Designing a nanobody against a DinB family protein

A tryptophan on one of the target's loops is the landmark of this site, which also takes in neighboring loops and the faces of several helices. The target is a DinB family protein from Actinomycetes, and the binder is a nanobody. All structures and binding outcomes here are computer predictions, not measurements.

Target sequence: MTEQFRVDPPTVADERAMLQGYLDFHRGTLLWKLSGLTDEQLVQRAVDPSSMSLIGLVRHMSEVEKYWFHRALAGHDSPPKYWSAEFPDGDFDHVDPAIVAEDLEDFRQIVKTSDALAANYALADTFLRPGQEPPHSLRYLYMHMIQEYARHNGHADLLRQRLDGATGE

Starting nanobody: QVQLQESGGGLVQPGGSLRLSCAASGSISGVLAFGWYRQAPGKQREPVAISFPGLPPTYAEPVKGRFTISRDNAQNKVYLQMNSLKPEDTAVYYCWLKSPSSIPRSWGQGTQVTVSS

In silico complex, binder last:
């Protein structure tokens, strides 16, 4: 899939639909910020001295999705994809134009799995994060993911502007 | 901004043990991963151990079976238990945390470990 459609969140809906809509909007915004760029541009670290690149942000959000939805919420043995003992920042450090398409497809599948897992829970349901004492609710998880994506979409805005001058959300 | 402070280093004989501690200045709730790096004089920094909460920790080959990473969430601390220490373990040890909103990772200031006969 080479183009991303952004769907605006609902303006009036129950809490679950509002949270899902805002999460999906930000997931879509991240992918939309990559539109029309070459694989070489997508791996470029355009804001020195940061190691961030647009595809690096997608790879990073794949790891964050796996941590929160797959491991923390659902308790699945879903090991990191890009992080390792040898390369703790492998999401950003090991970007490669040759694997951009794979990284994007993996992100889409990870998100699809996240939504399927979350569907088994109510917003008020709580879970224990791995190795953590305080419980967290699925409601908290949605709010946190929205916050995380919004912050990184702000980073993506600046990266995009540096790459080709494009602005906008 | 979370600050990290390592402690527990020192001089130890080969075969000895040390327990390194890393205190965070704020909550470590929400971290995706934590770990230890080391850097010997004149050498590149190298990874030592990494923990992804909910999964078994992984270790660099030179320390496998001798070192154990752990944490205490109530005290906001990360630990590295180092057993059967060897002279080649001599280095400055740094802890680090990876949080959802941190790019790059938060790093500690380091603690010196010296293993000599």
């Amino acid at each position: 899939m080479t183009e991303q459609f952004r769907v605006d969140p609902p303006t009036v809906a129950d809490e679950r639909a509002m949270l899902q809509g805002y999460l999906d909007f930000h997931r879509g915004t991240l992918l939309w910020k990559l539109s029309g760029l070459t694989d070489e541009q997508l791996v470029q670290r355009a804001v020195d001295p940061s190691s961030m690149s647009l595809i690096g942000l997608v790879r990073h959000m794949s790891e964050v999705e796996k941590y929160w939805f797959h491991r923390a919420l659902a308790g699945h043995d879903s090991p990191p994809k890009y992080w390792s003992a040898e390369f703790p920042d492998g999401d950003f450090d090991h970007v490669d134009p040759a694997i951009v398409a794979e990284d994007l497809e993996d992100f889409r599948q990870i998100v699809k799995t996240s939504d399927a897992l979350a569907a088994n829970y109510a917003l008020a349901d709580t879970f224990l994060r791995p190795g953590q004492e305080p419980p967290h609710s699925l409601r908290y998880l949605y709010m946190h993911m929205i916050q995380e994506y919004a912050r990184h979409n702000g980073h993506a805005d600046l990266l995009r502007q540096r790459l080709d001058g494009a602005t906008g959300e | 901004q979370v600050q990290l402070q390592e402690s527990g280093g020192g001089l130890v004989q080969p075969g000895g043990s040390l327990r390194l501690s890393c205190a965070a200045s704020g909550s470590i709730s929400g971290v995706l991963a934590f770990g230890w790096y080391r850097q010997a004089p004149g050498k590149q920094r190298e990874p030592v151990a990494i923990s992804f909460p909910g999964l078994p920790p992984t270790y660099a080959e030179p320390v496998k079976g001798r070192f154990t990473i752990s944490r205490d969430n109530a005290q906001n601390k990360v630990y590295l238990q180092m057993n059967s220490l060897k002279p080649e373990d001599t280095a400055v040890y740094y802890c680090w945390l990876k949080s959802p909103s941190s790019i790059p990772r938060s790093w500690g200031q380091g603690t010196q470990v010296t293993v000599s006969s």

Numbering runs sequentially along each chain and follows no antibody scheme. Edits always name binder residues, and each variant is made from the current lead and compared with it.

The first variant makes P100H and R105S in CDR3. The starting design has no reliable pose, so neither old residue has known contacts. Predicted binding is greatly improved, and this becomes the current lead. H100 packs against target Y67 and W68 and makes a backbone hydrogen bond to target H60. S105 hydrogen bonds to target D89 through both backbone and side chain. A small hydroxyl plausibly suits that carboxylate, though neither edit is tested alone.

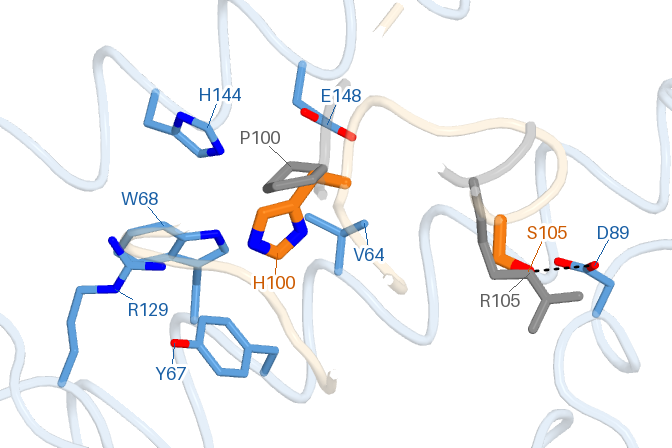
P100H and R105S near target Y67, W68 and D89, with old side chains gray, new ones orange and target residues blue. These views use one predicted model apiece and draw its polar contacts as dashes; the description keeps to bonds found in a majority of the models.

Next come S99R, S101Y and S105L, all in CDR3. S99 grazes target H60, S101 grazes target E148 and R151, and S105 bonds to target D89. The variant ranks far worse, with no dependable pose. Leucine lacks the hydroxyl, and these larger residues may crowd the loop.

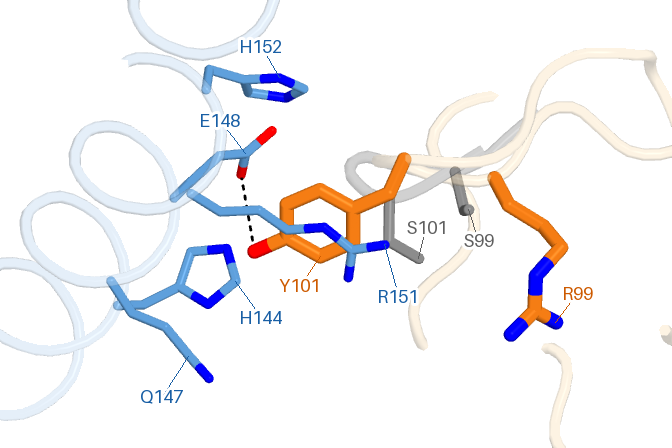
S101Y and S99R with target H144, E148, R151 and H152.

S29R in CDR1 is tried with H100N and S105A. S29 hydrogen bonds to target E133, H100 rests on target Y67 and W68, and S105 holds target D89. Predicted binding is sharply reduced. R29 only packs against E133, N100 makes faint contacts, and A105 keeps just the backbone bond. The loss of these anchors together may explain the drop.

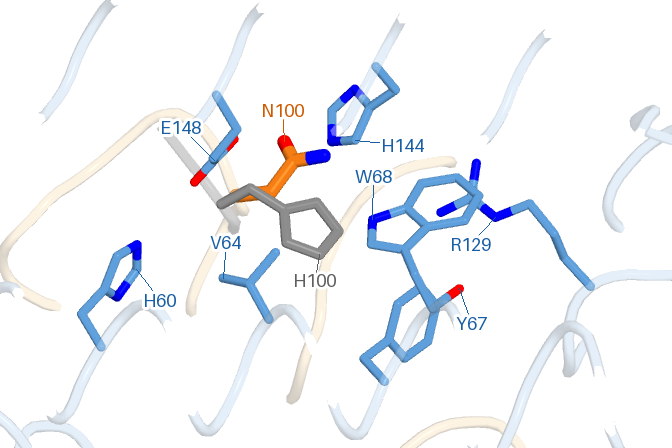
H100N among target H60, Y67, W68 and H144.

Another variant combines I50L in CDR2 with K98N and S101D in CDR3. I50 brushes target A85, and S101 brushes target E148 and R151. K98 lies against the target's tryptophan, W83, bonds to the backbone of target P88 and forms salt bridges with target D89 and D91. The result ranks much worse. L50 packs on A85 and D101 stays marginal, while N98 retains only W83. Removing the positive charge beside the aspartates is the likeliest cost.

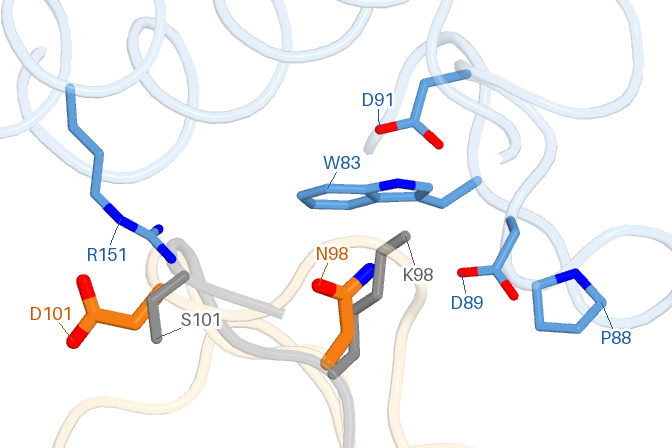
K98N and S101D with target W83, D89, D91 and R151.

S29R is then paired with I103H. S29 bonds to target E133, and I103, in CDR3, nestles among target M52, H60, F92 and H152. Predicted binding is essentially unchanged, so the current lead stays. R29 just reaches target Q132, while H103 keeps F92 and hydrogen bonds to target S51. The new bond may offset the lost packing.

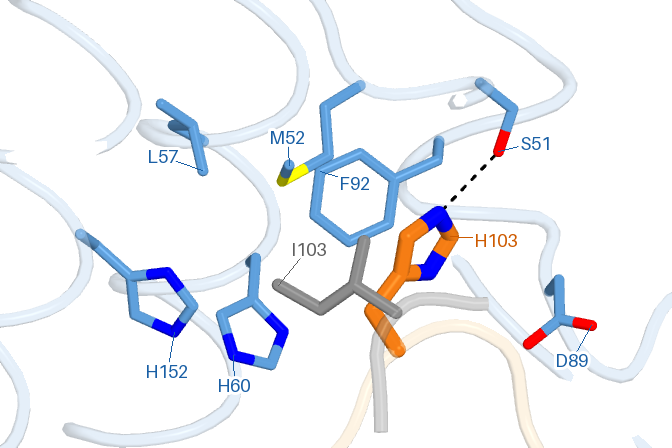
I103H among target S51, M52, H60 and F92.

G30N, F52T and H100P span all three CDRs. G30 makes backbone bonds to target R129 and E133, F52 leans on target W83, and H100 lies against target Y67 and W68. This variant ranks better and becomes the current lead. N30 packs on W68 and bonds to R129, and T52 meets target P80. P100 makes backbone bonds to target H60 and H152 and packs on target V64 and E148. Asparagine seems to take over W68 while proline settles against the helices, though credit cannot be divided. Since P100 is the starting residue, its return hints that R105S drove the first gain.

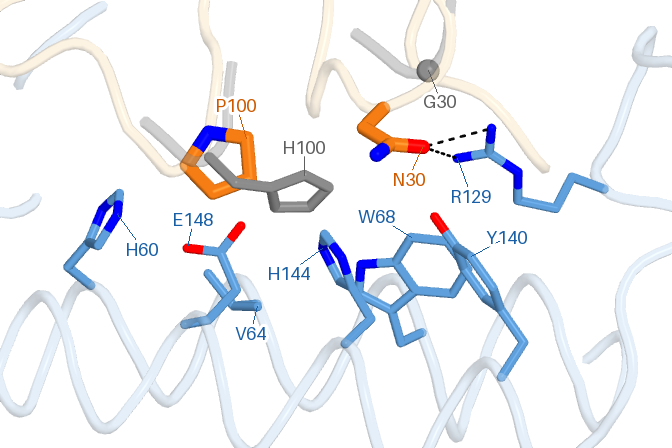
H100P and G30N with target H60, V64, W68, R129 and E148.

The next edits are G54A in CDR2 and P104R and S105L in CDR3. G54 skims target R71 and P130, P104 skims target S51 and D89, and S105 bonds to D89. Predicted binding is heavily reduced, and no clear pose remains. Leucine at 105 is again suspect, but losing proline's rigidity could also unsettle the loop.

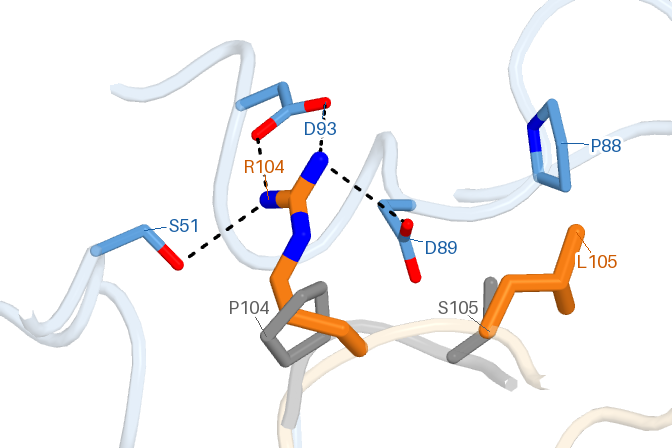
S105L and P104R near target S51, P88 and D89.

A33L in CDR1 comes with S105D. A33 sits against target W83, and S105 is bonded to target D89. The variant ranks far worse and has no trustworthy pose. Aspartate probably repels D89, and leucine may be too large beside the tryptophan.

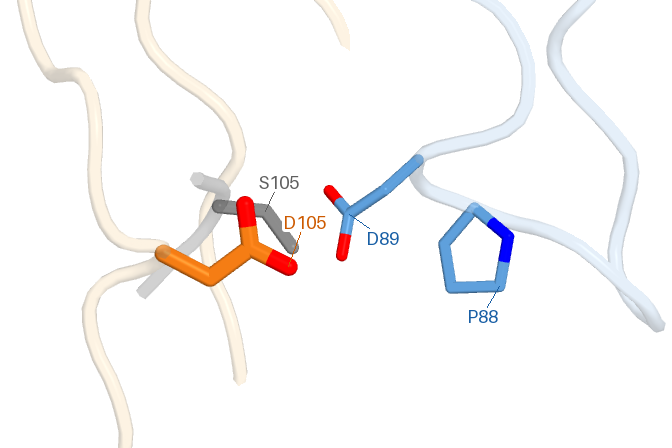
S105D beside target P88 and D89.

G54L and S99Q replace residues at the fringe, G54 near target R71 and P130 and S99 near target H60. Predicted binding stays about level, and neither edit is kept. L54 packs against target R71, A72 and P130, while Q99 remains marginal. There is evidently room here, but the added contact brings no clear benefit.

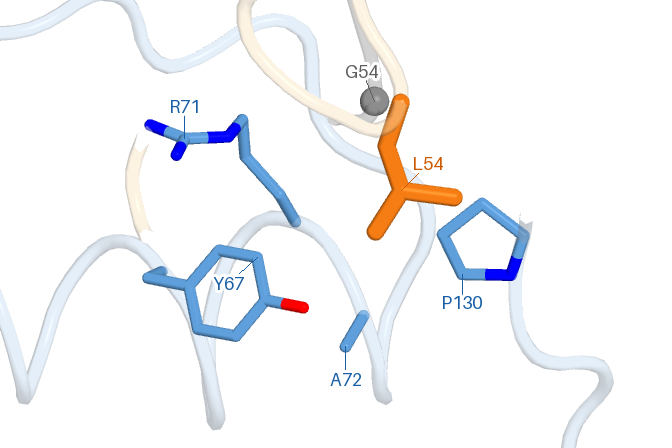
G54L with target R71, A72 and P130.

A33G is combined with S102D in CDR3. A33 packs on target W83, whereas S102 has no lasting contact with the target. Predicted binding is improved, and both edits enter the current lead. G33 hardly reaches W83, but binder T52 now packs against it, and D102 still has no steady partner. Removing the methyl may let the tryptophan settle differently, although the contacts do not show which edit helps.

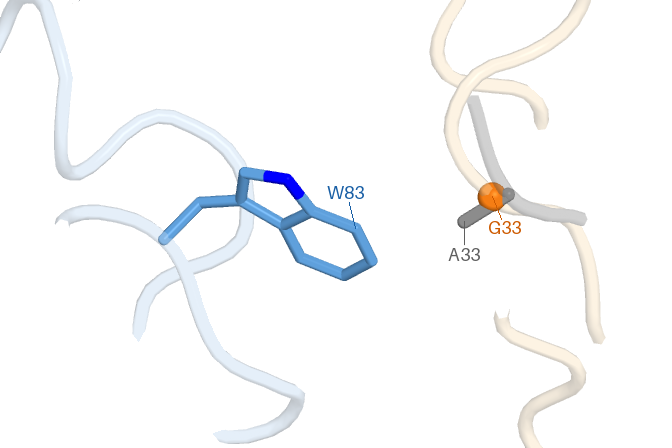
A33G next to target W83.

N30I and K98L both swap polar side chains for hydrophobic ones. N30 packs on target W68 and H144 and bonds to target R129, and K98 ties together target W83, P88, D89 and D91. The pair ranks worse. I30 packs broadly, adding target Y67, but loses the hydrogen bond, and L98 keeps only W83. Hydrophobic contact apparently does not repay the missing polar links.

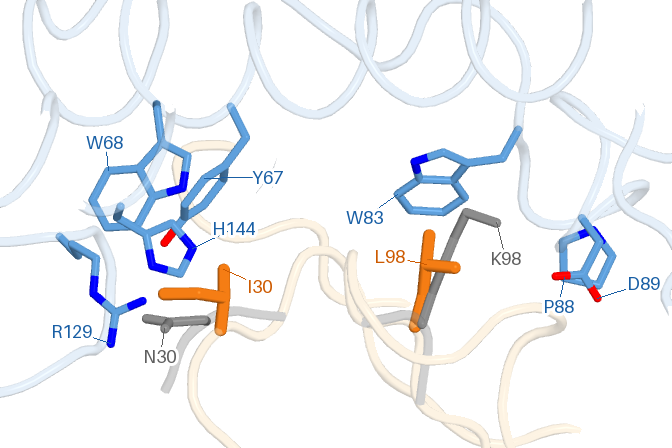
N30I and K98L with target W68, R129, W83 and D89.

S29G and L32P in CDR1 are joined by S101E. S29 makes backbone bonds to target R129 and Q132, L32 covers target V64 and Y67, and S101 rests on target R151. There is a large reduction in predicted binding. G29 and P32 make only glancing contacts, and E101, though still on R151, approaches the like charge of target E148. A loosened CDR1 and charge repulsion could both contribute.

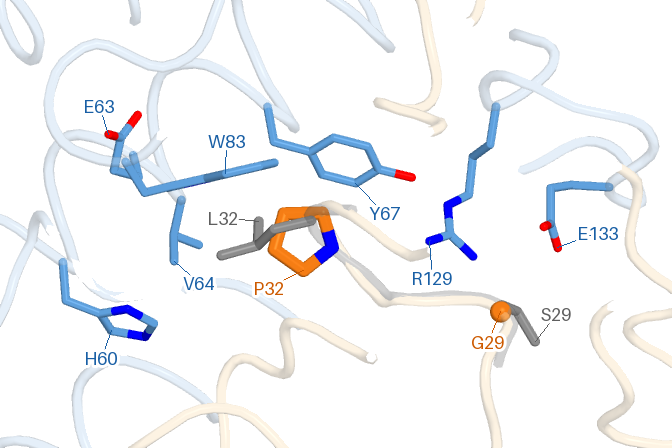
L32P and S29G with target V64, Y67 and R129.

Another set is S29R, T52Q and S105G. S29 bonds to target R129 and Q132, T52 packs on target P80 and W83, and S105 holds target D89. It ranks much worse. R29 keeps the R129 bond, Q52 keeps both partners, and G105 retains only its backbone bond. Because S29R was tolerated in an earlier pairing, the missing hydroxyl is the stronger suspect.

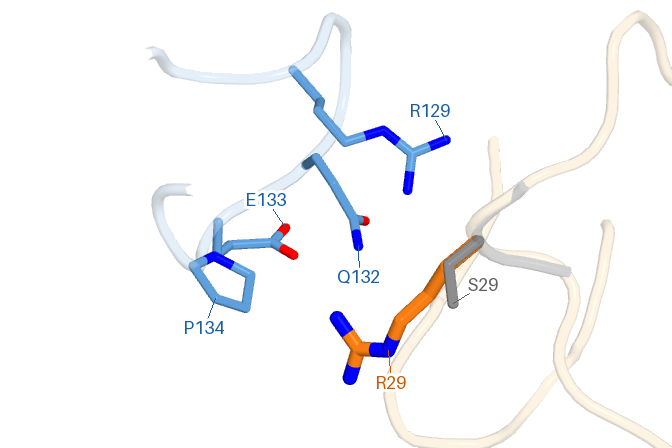
S29R near target R129, Q132 and E133.

L32Y and K98G alter the leucine on target V64 and Y67 and the lysine that bridges target D89 and D91. Predicted binding falls steeply. Y32 trades V64 for target W83, and G98 has no stable contact at all. Losing both the lysine's charge and its packing probably matters, with any cost of the tyrosine hard to separate.

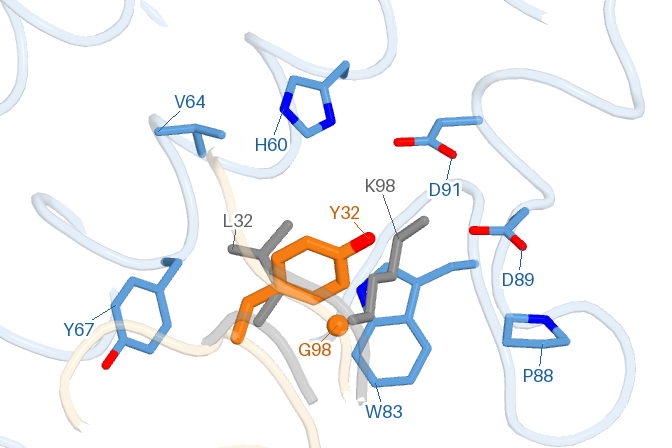
L32Y and K98G with target V64, Y67, W83, D89 and D91.

G33M and K98W change residues beside target W83, which G33 scarcely touches and K98 lies along on its way to target D89 and D91. The variant ranks far worse. M33 packs on target P80 and W83, while W98 turns to target H60 and E63. The salt bridges are gone, and the added bulk seems to dislodge binder N30, L32 and T52 from some of their partners.

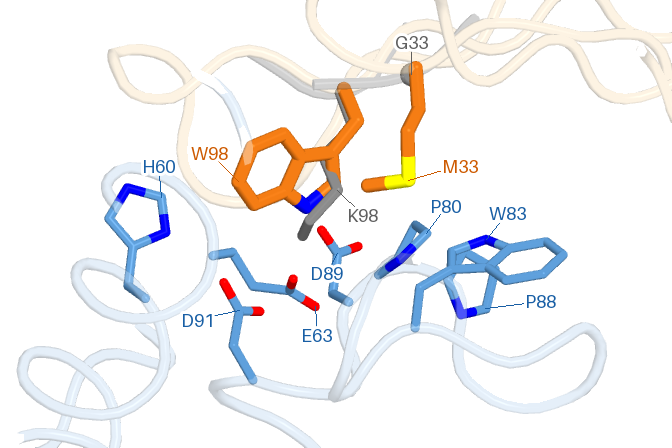
K98W and G33M with target H60, E63, P80 and W83.

G33A is tested with I103N. G33 is barely in reach of target W83, and I103 packs among target M52, H60 and F92. Predicted binding is reduced. A33 packs on W83 again, and N103 bonds to target S51 and keeps M52 and F92 but loses H60. The result fits a preference for glycine at 33, although asparagine may also suit this largely hydrophobic patch less well.

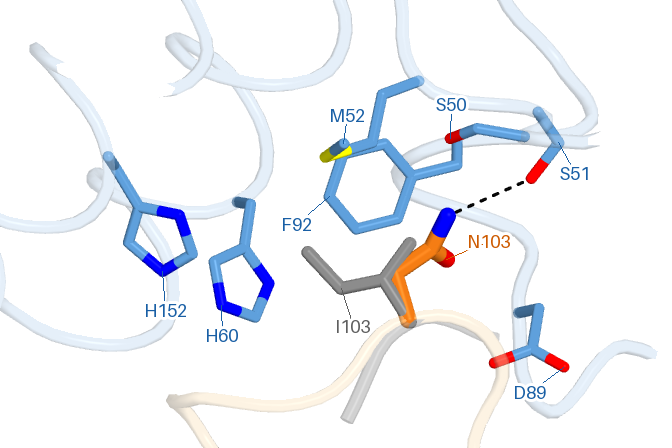
I103N among target S51, M52, H60 and F92.

The best design overall is the current lead, which carries G30N, A33G, F52T, S102D and R105S. It ranks far better than the start and has a confidently predicted interface.

Final nanobody: QVQLQESGGGLVQPGGSLRLSCAASGSISNVLGFGWYRQAPGKQREPVAISTPGLPPTYAEPVKGRFTISRDNAQNKVYLQMNSLKPEDTAVYYCWLKSPSDIPSSWGQGTQVTVSS

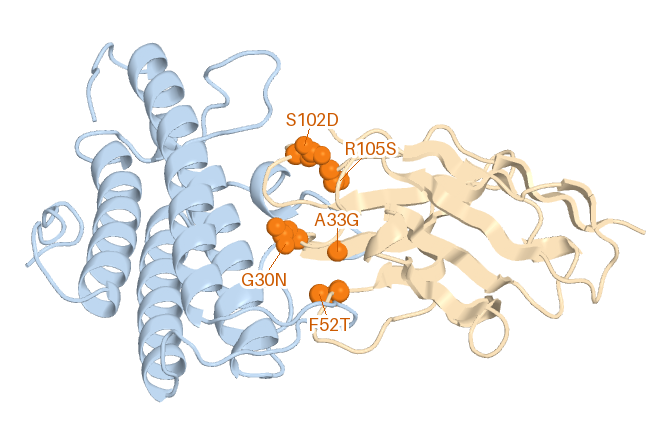
The final complex, with the target pale blue, the binder pale orange and side chains that differ from the start as orange spheres.

The predictions favor a binder that grips the target loop running from W83 to D91. Lysine at binder position 98 lays its chain against W83 and its charge between D89 and D91, and serine at 105 adds a hydroxyl for D89. Every variant replacing either ranks worse, though always alongside other edits. Binder Y37, P47, W96 and W107 cover target A85, W83 and P88, but are never varied. Next to W83, the favored design has glycine at 33 and threonine at 52.

On the target's helices and the R129 loop, the predictions favor proline at binder position 100 for its backbone bonds and leucine at 32 over target V64 and Y67. Asparagine at 30 both packs and hydrogen bonds. Isoleucine at 103 suits target M52 and F92, although histidine appears tolerated, and positions 54 and 99 seem permissive. The predictions argue against an uncharged residue at 98, a bulky, acidic or hydroxyl-free one at 105, large side chains at 33 and negative charge at 101 near target E148.